# Reading a minibinder's interface with a bacterial ester cyclase

The starting design is an 89-residue, three-helix minibinder that lays its second helix against a bacterial ester cyclase, with the other helices adding contacts on either side. All structures and outcomes here are a model's predictions, plausible but unverified by experiment.

Target: MTNKEIVTQFFMDGYVHLNFNNLLNIIAEDYLDHSPCAARSNKECIDILKNTAANFSNMQIKICDLIEETDKVAVRVLFSCKHTGVIFNIPATNKNIQFEALEIFRISNGKIVESWGYWPDMSIKEQVMS

Starting binder: DDEDEELYEEVMRIYKAAVAAAREVKRSFANGDDEEAARLQATQVLQSFRFAYQSIQYAKAQGQPISEDLEELAEAIAEEFEEVRRLMQ

Along helix 2, the binder's Leu40 and Thr43 rest on a target helix, Arg50 and Tyr53 meet the target's Pro36–Cys37 loop, and Phe51 lies against the target's Phe88, Asp121, Met122 and Lys125. Several salt bridges surround these contacts. Each step makes replacements in the binder and is compared with the baseline, the best design so far.

## Step 1: Gln89Glu

Q: What is the predicted binding consequence of Gln89Glu?

A: None. The binder's terminal Gln89 hydrogen-bonds to the target's Glu44, whereas glutamate, sharing that residue's charge, makes no lasting contact. The bond appears dispensable, and the baseline stands.

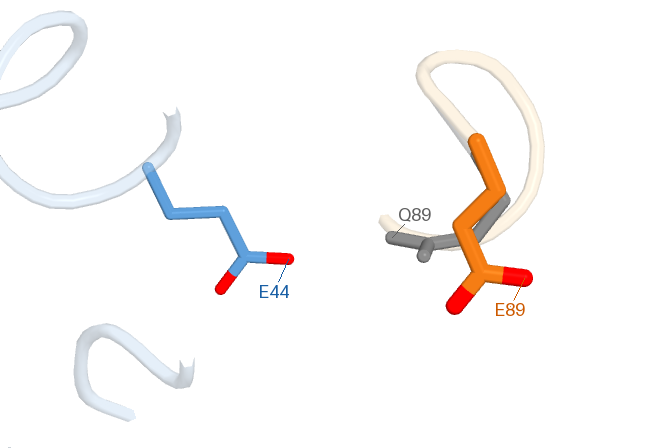
Gln89Glu beside the target's Glu44, with the old side chain gray, the new one orange and target residues blue. Each close-up shows one of several predicted models, with close polar atoms joined by dashes; the text follows the consensus of the predictions, so the two can differ.

## Step 2: Arg39Gln

Q: Does Arg39Gln hurt predicted binding?

A: Yes, badly. Arg39, on binder helix 2, forms a salt bridge with the target's Asp47. Glutamine is shorter and neutral, so losing that bridge is a likely cause, though the variant cannot be placed reliably on the target. Arg39 stays.

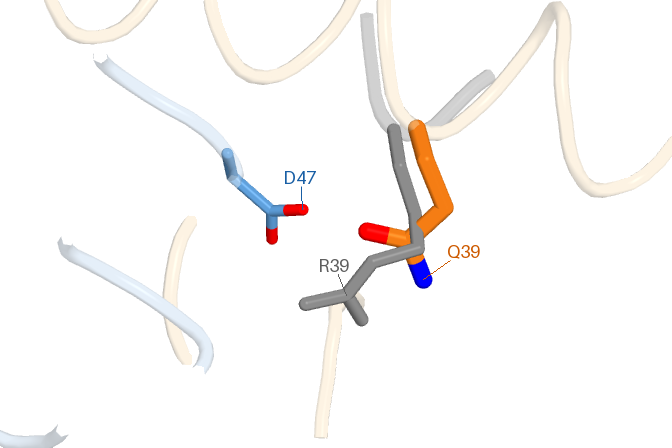
Arg39Gln with the target's Asp47.

## Step 3: Gln44Pro

Q: Should I expect Gln44Pro to boost binding?

A: No, expect a decline. The binder's Gln44 hydrogen-bonds to the backbone of the target's Val86. Proline cannot donate that bond and may distort helix 2, but the modelled complex is too uncertain to show the new contacts. The replacement is dropped.

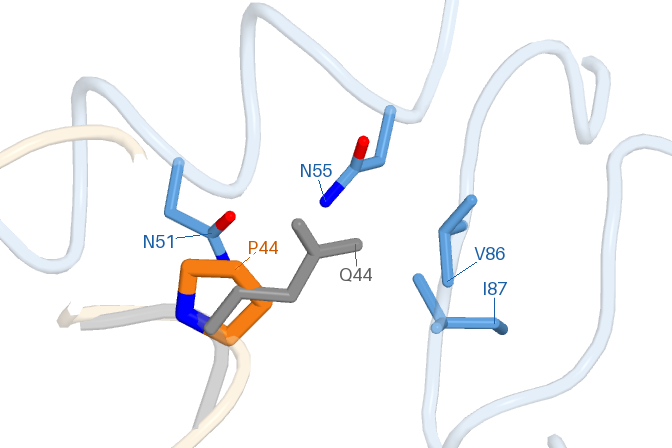
Gln44Pro with the target's Asn51, Asn55 and Val86.

## Step 4: Gln47Met

Q: What verdict describes the predicted effect of Gln47Met on binding?

A: Improvement. Gln47, on binder helix 2, only grazes the target's Ile48 and Asn51, while methionine settles against Ile48. A flexible nonpolar side chain probably suits that hydrophobic neighbour better than an amide does. Met47 joins the baseline.

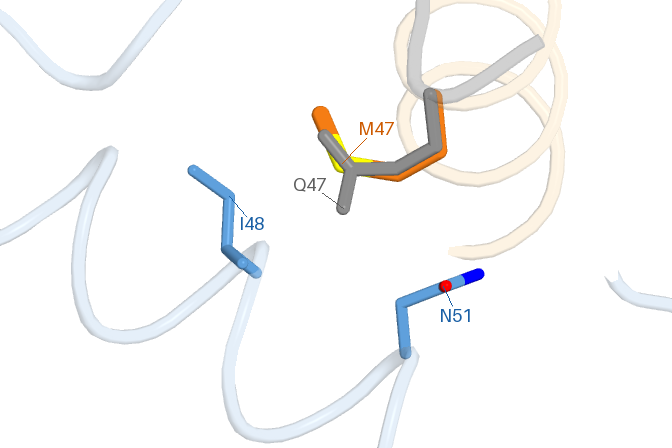
Gln47Met with the target's Ile48 and Asn51.

## Step 5: Ile14Phe

Q: Is Ile14Phe predicted to hurt binding?

A: Yes, it hurts. Ile14, on binder helix 1, touches the target's Asn89, and phenylalanine reaches the target's Phe88 as well. However, the binder's Glu36 loses its salt bridge to the target's Lys50, so the larger ring may shift how the binder sits. Ile14 stays.

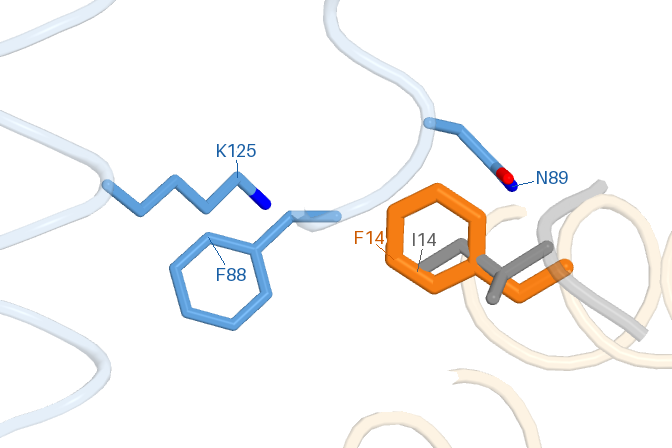
Ile14Phe with the target's Phe88, Asn89 and Lys125.

## Step 6: Phe81Tyr

Q: Should I expect a binding boost from Phe81Tyr?

A: No, expect essentially no change. Both rings, on binder helix 3, lie against the target's Cys37, and tyrosine adds a hydrogen bond to its backbone. That bond may only repay the cost of taking the hydroxyl out of water. The baseline keeps Phe81.

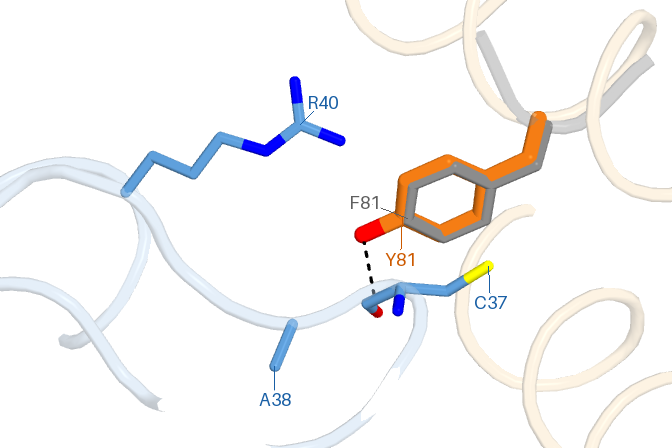
Phe81Tyr with the target's Cys37, Ala38 and Arg40.

## Step 7: Phe51Met

Q: What does Phe51Met do to predicted binding?

A: Decline, and a steep one. The binder's Phe51 spans the target's Phe88, Asp121, Met122 and Lys125, but methionine reaches only Phe88 and Lys125. This pocket seems to need the breadth of a rigid ring as well as its nonpolar character. Phe51 stays.

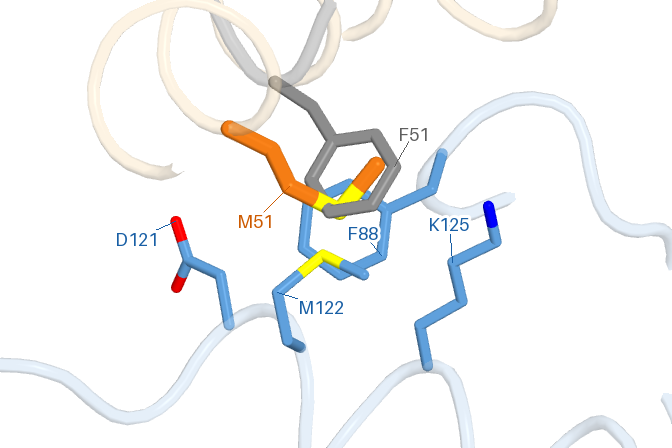
Phe51Met with the target's Phe88, Asp121, Met122 and Lys125.

## Step 8: Phe81Ile and Glu82Tyr

Q: Do Phe81Ile and Glu82Tyr together hurt predicted binding?

A: Yes, they do. On binder helix 3, isoleucine keeps the contact with the target's Cys37, but tyrosine gives up Glu82's salt bridge to the target's Arg40 and finds no stable partner. The binder's Arg85 gains hydrogen bonds to the backbone of the target's Cys37 and Ala38, while the binder's Glu36 loses its bridge. The lost charge pairs may outweigh the gains, though neither replacement can be blamed alone. Both are dropped.

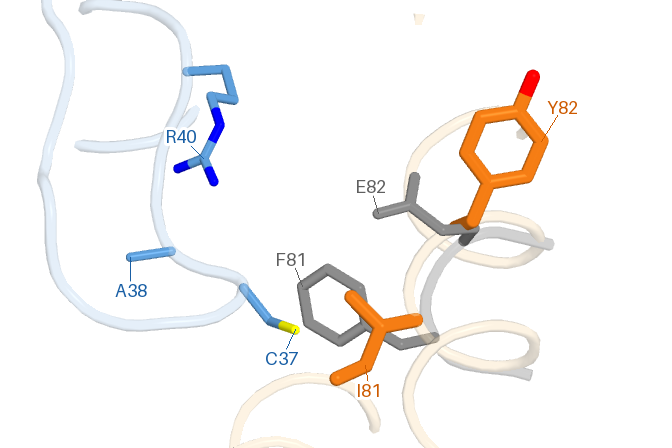
Phe81Ile and Glu82Tyr with the target's Cys37, Ala38 and Arg40.

## Step 9: Tyr58His

Q: Should I expect Tyr58His to strengthen binding?

A: No, expect about the same result. Tyr58, on binder helix 2, has no consistent target partner. Histidine brushes the target's Met122 while the binder's Phe51 loses touch with it, an apparently minor exchange. The baseline is unchanged.

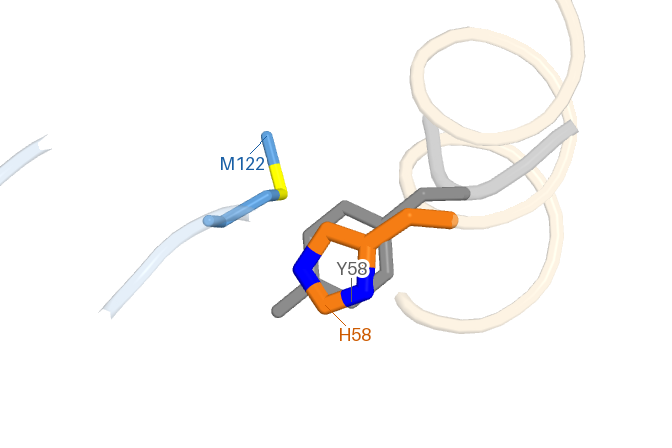
Tyr58His with the target's Met122.

## Step 10: Glu10Asp and Gln44Trp

Q: Which word sums up the predicted binding consequence of Glu10Asp with Gln44Trp?

A: Decline, by a wide margin. Glu10, on binder helix 1, pairs with the target's Lys125, and the binder's Gln44 both touches and hydrogen-bonds to the target's Val86. Aspartate may be too short or tryptophan too bulky, but the changes come together and yield no trustworthy arrangement of the complex. Neither is kept.

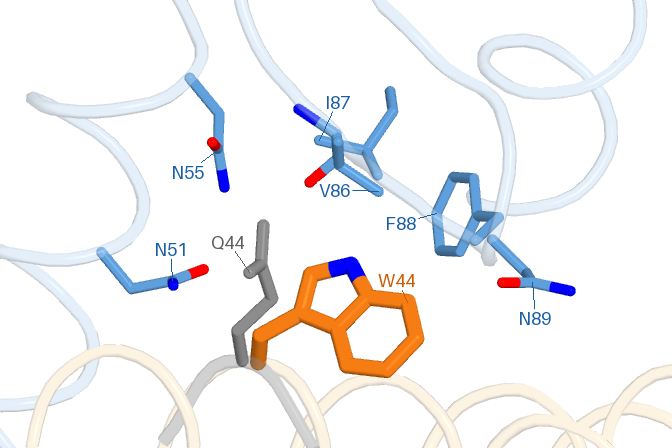
Gln44Trp with the target's Asn51, Asn55, Val86 and Phe88.

## Step 11: Glu6Arg and Gln44Asn

Q: Do Glu6Arg and Gln44Asn together hurt predicted binding?

A: No, they help. Position 6, on binder helix 1, makes no persistent target contact with either side chain. Asn44 keeps the hydrogen bond to the target's Val86 backbone and adds one to the target's Asn51, while the binder's Leu40 gains contact with the target's Lys50. This step alone cannot divide the credit. Both replacements enter the baseline.

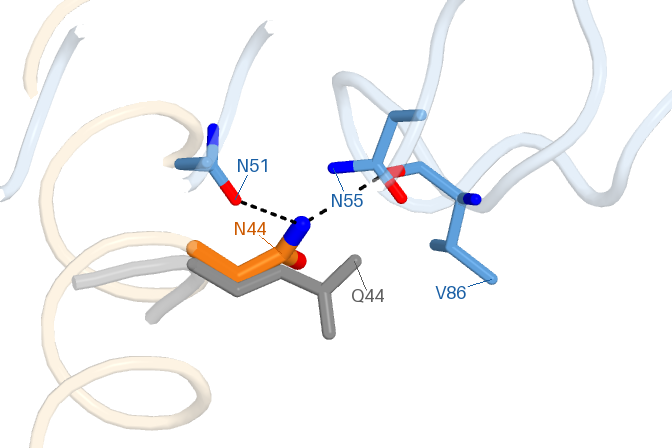
Gln44Asn with the target's Asn51, Asn55 and Val86.

## Step 12: Asn44Gln

Q: Should I expect Asn44Gln to boost binding?

A: No, a decline is likely. Glutamine still bonds to the target's Val86 backbone, but the bond to the target's Asn51 disappears, as does the contact between binder Leu40 and target Lys50. Because Arg6 remains, this reversal isolates the benefit of Asn44, whose shorter amide seems better placed to reach both partners. Asn44 stays.

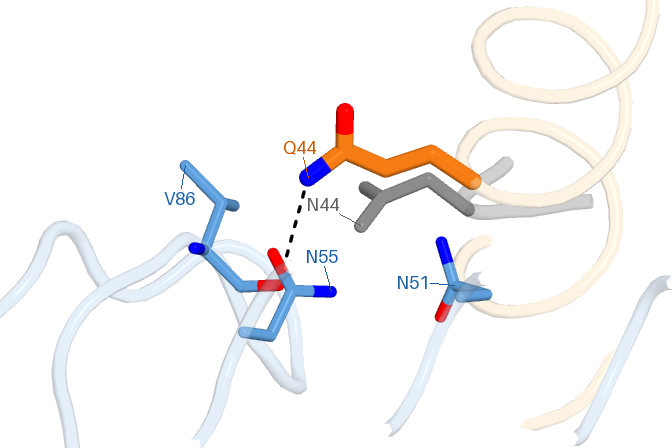
Asn44Gln with the target's Asn51, Asn55 and Val86.

## Step 13: Gln54Lys

Q: How does Gln54Lys affect predicted binding?

A: Improvement. Gln54, on binder helix 2, only skims the target's Ser35, Pro36 and Asp121. Lysine rests against Pro36 and forms a salt bridge with Asp121, so both its nonpolar stem and its charged tip probably contribute. Lys54 is carried forward.

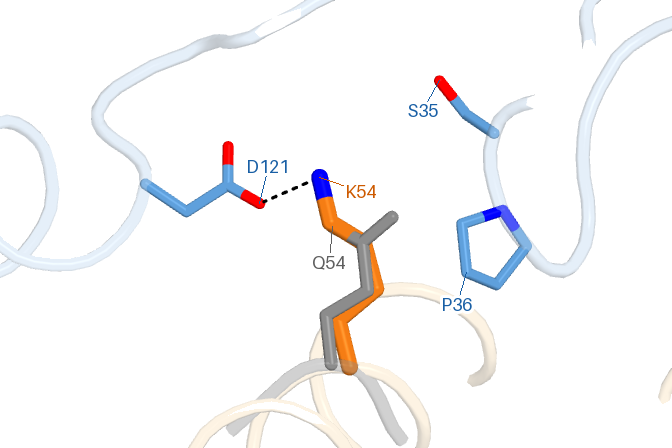
Gln54Lys with the target's Ser35, Pro36 and Asp121.

## Step 14: Thr43Met and Phe51Gln

Q: Are Thr43Met and Phe51Gln together predicted to hurt binding?

A: Yes, severely. On binder helix 2, Met43 keeps threonine's contacts with the target's Asp47, Ile48 and Asn51, but Gln51 touches only Phe88 in the target's pocket. The binder's Asn44 gains a hydrogen bond to the target's Asn55, yet binder Glu36 loses its bridge and Leu40 leaves the target's Asn51 and Ala54. Step 7 makes the missing ring the main suspect, although Thr43Met may contribute. Both are dropped.

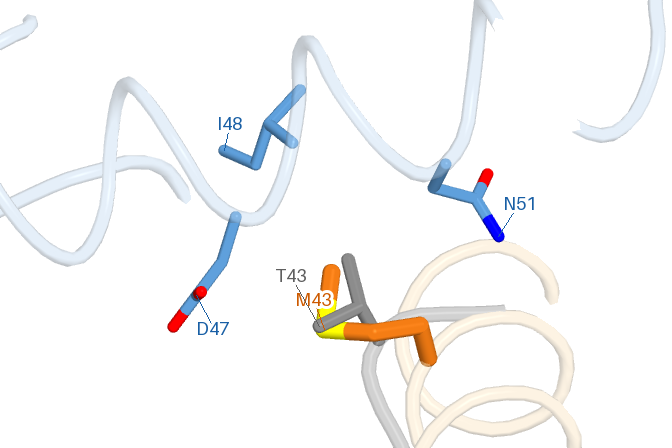
Thr43Met with the target's Asp47, Ile48 and Asn51.

## Step 15: Arg50Lys

Q: Should I expect better binding from Arg50Lys?

A: No, expect a decline. Either side chain, on binder helix 2, is positive and touches the target's Cys37, but with lysine the binder's Lys54 loses contact with the target's Pro36. Arginine's broad, flat tip may support the fit against this loop. Arg50 stays.

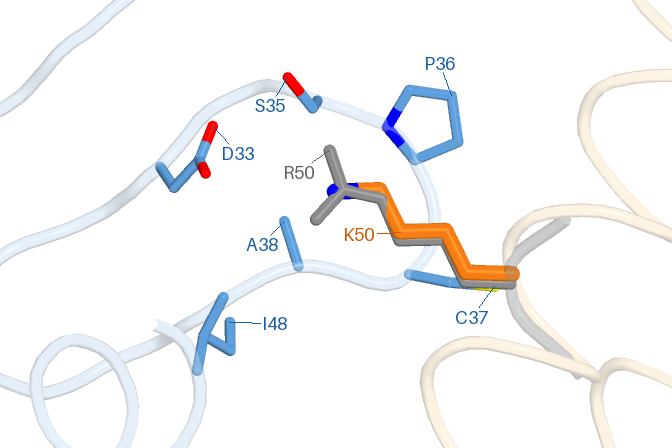
Arg50Lys with the target's Pro36, Cys37 and Ala38.

## Step 16: Tyr58His

Q: On the current baseline, what verdict describes the predicted binding consequence of Tyr58His?

A: None. Here neither tyrosine nor histidine holds a contact with the target. As in step 9, this binder position seems peripheral, and Tyr58 stays.

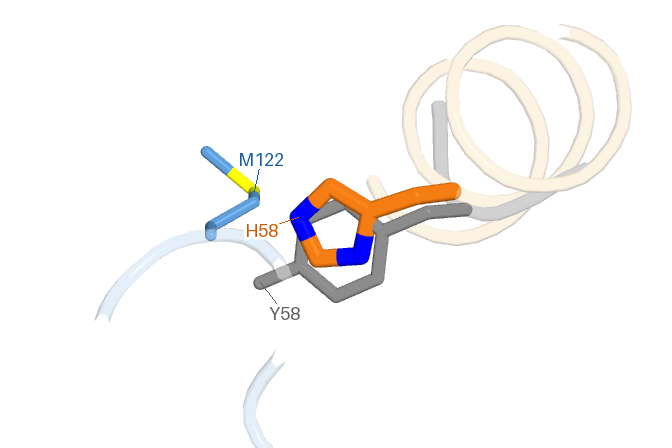
Tyr58His with the target's Met122.

## The final design

The best design comes from step 13 and carries Glu6Arg, Gln44Asn, Gln47Met and Gln54Lys. It is predicted to bind far better than the starting design, with a confidently modelled interface.

Final binder: DDEDERLYEEVMRIYKAAVAAAREVKRSFANGDDEEAARLQATNVLMSFRFAYKSIQYAKAQGQPISEDLEELAEAIAEEFEEVRRLMQ

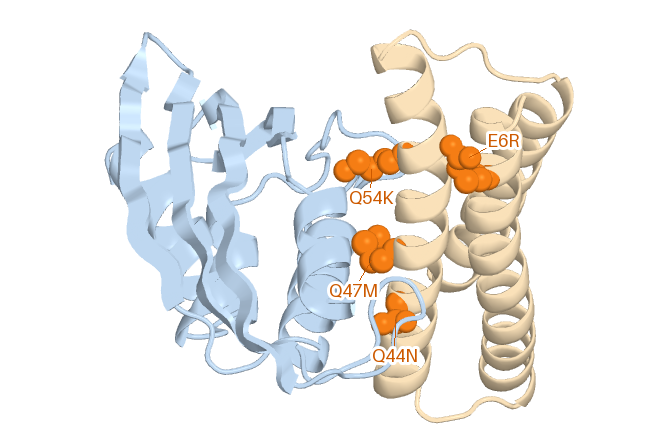
The whole final complex, with the target pale blue, the binder pale orange and side chains that differ from the start as orange spheres.

## What this target wants from a binder

The predictions favor an interface carried by binder helix 2. Its nonpolar positions call for an aromatic ring at 51, in the pocket beside the target's Phe88, and methionine at 47, against the target's Ile48. Position 44 prefers a short amide that reaches both the target's Asn51 and its Val86 backbone. Positive side chains suit three sites: arginine at 39 for the target's Asp47, arginine at 50 beside the target's Cys37, and lysine at 54 for the target's Pro36 and Asp121.

The predictions also favor keeping the salt bridges from the binder's Glu10, Glu36 and Glu82, though none is tested alone. Binder positions 58 and 89 tolerate the replacements tried, and position 81 accepts phenylalanine or tyrosine.

In the binder, the models argue most strongly against neutralizing Arg39 or removing the ring at 51. They also disfavor proline or glutamine at 44, phenylalanine at 14 and lysine at 50. An extra contact does not guarantee a predicted gain, especially when an existing one is lost elsewhere.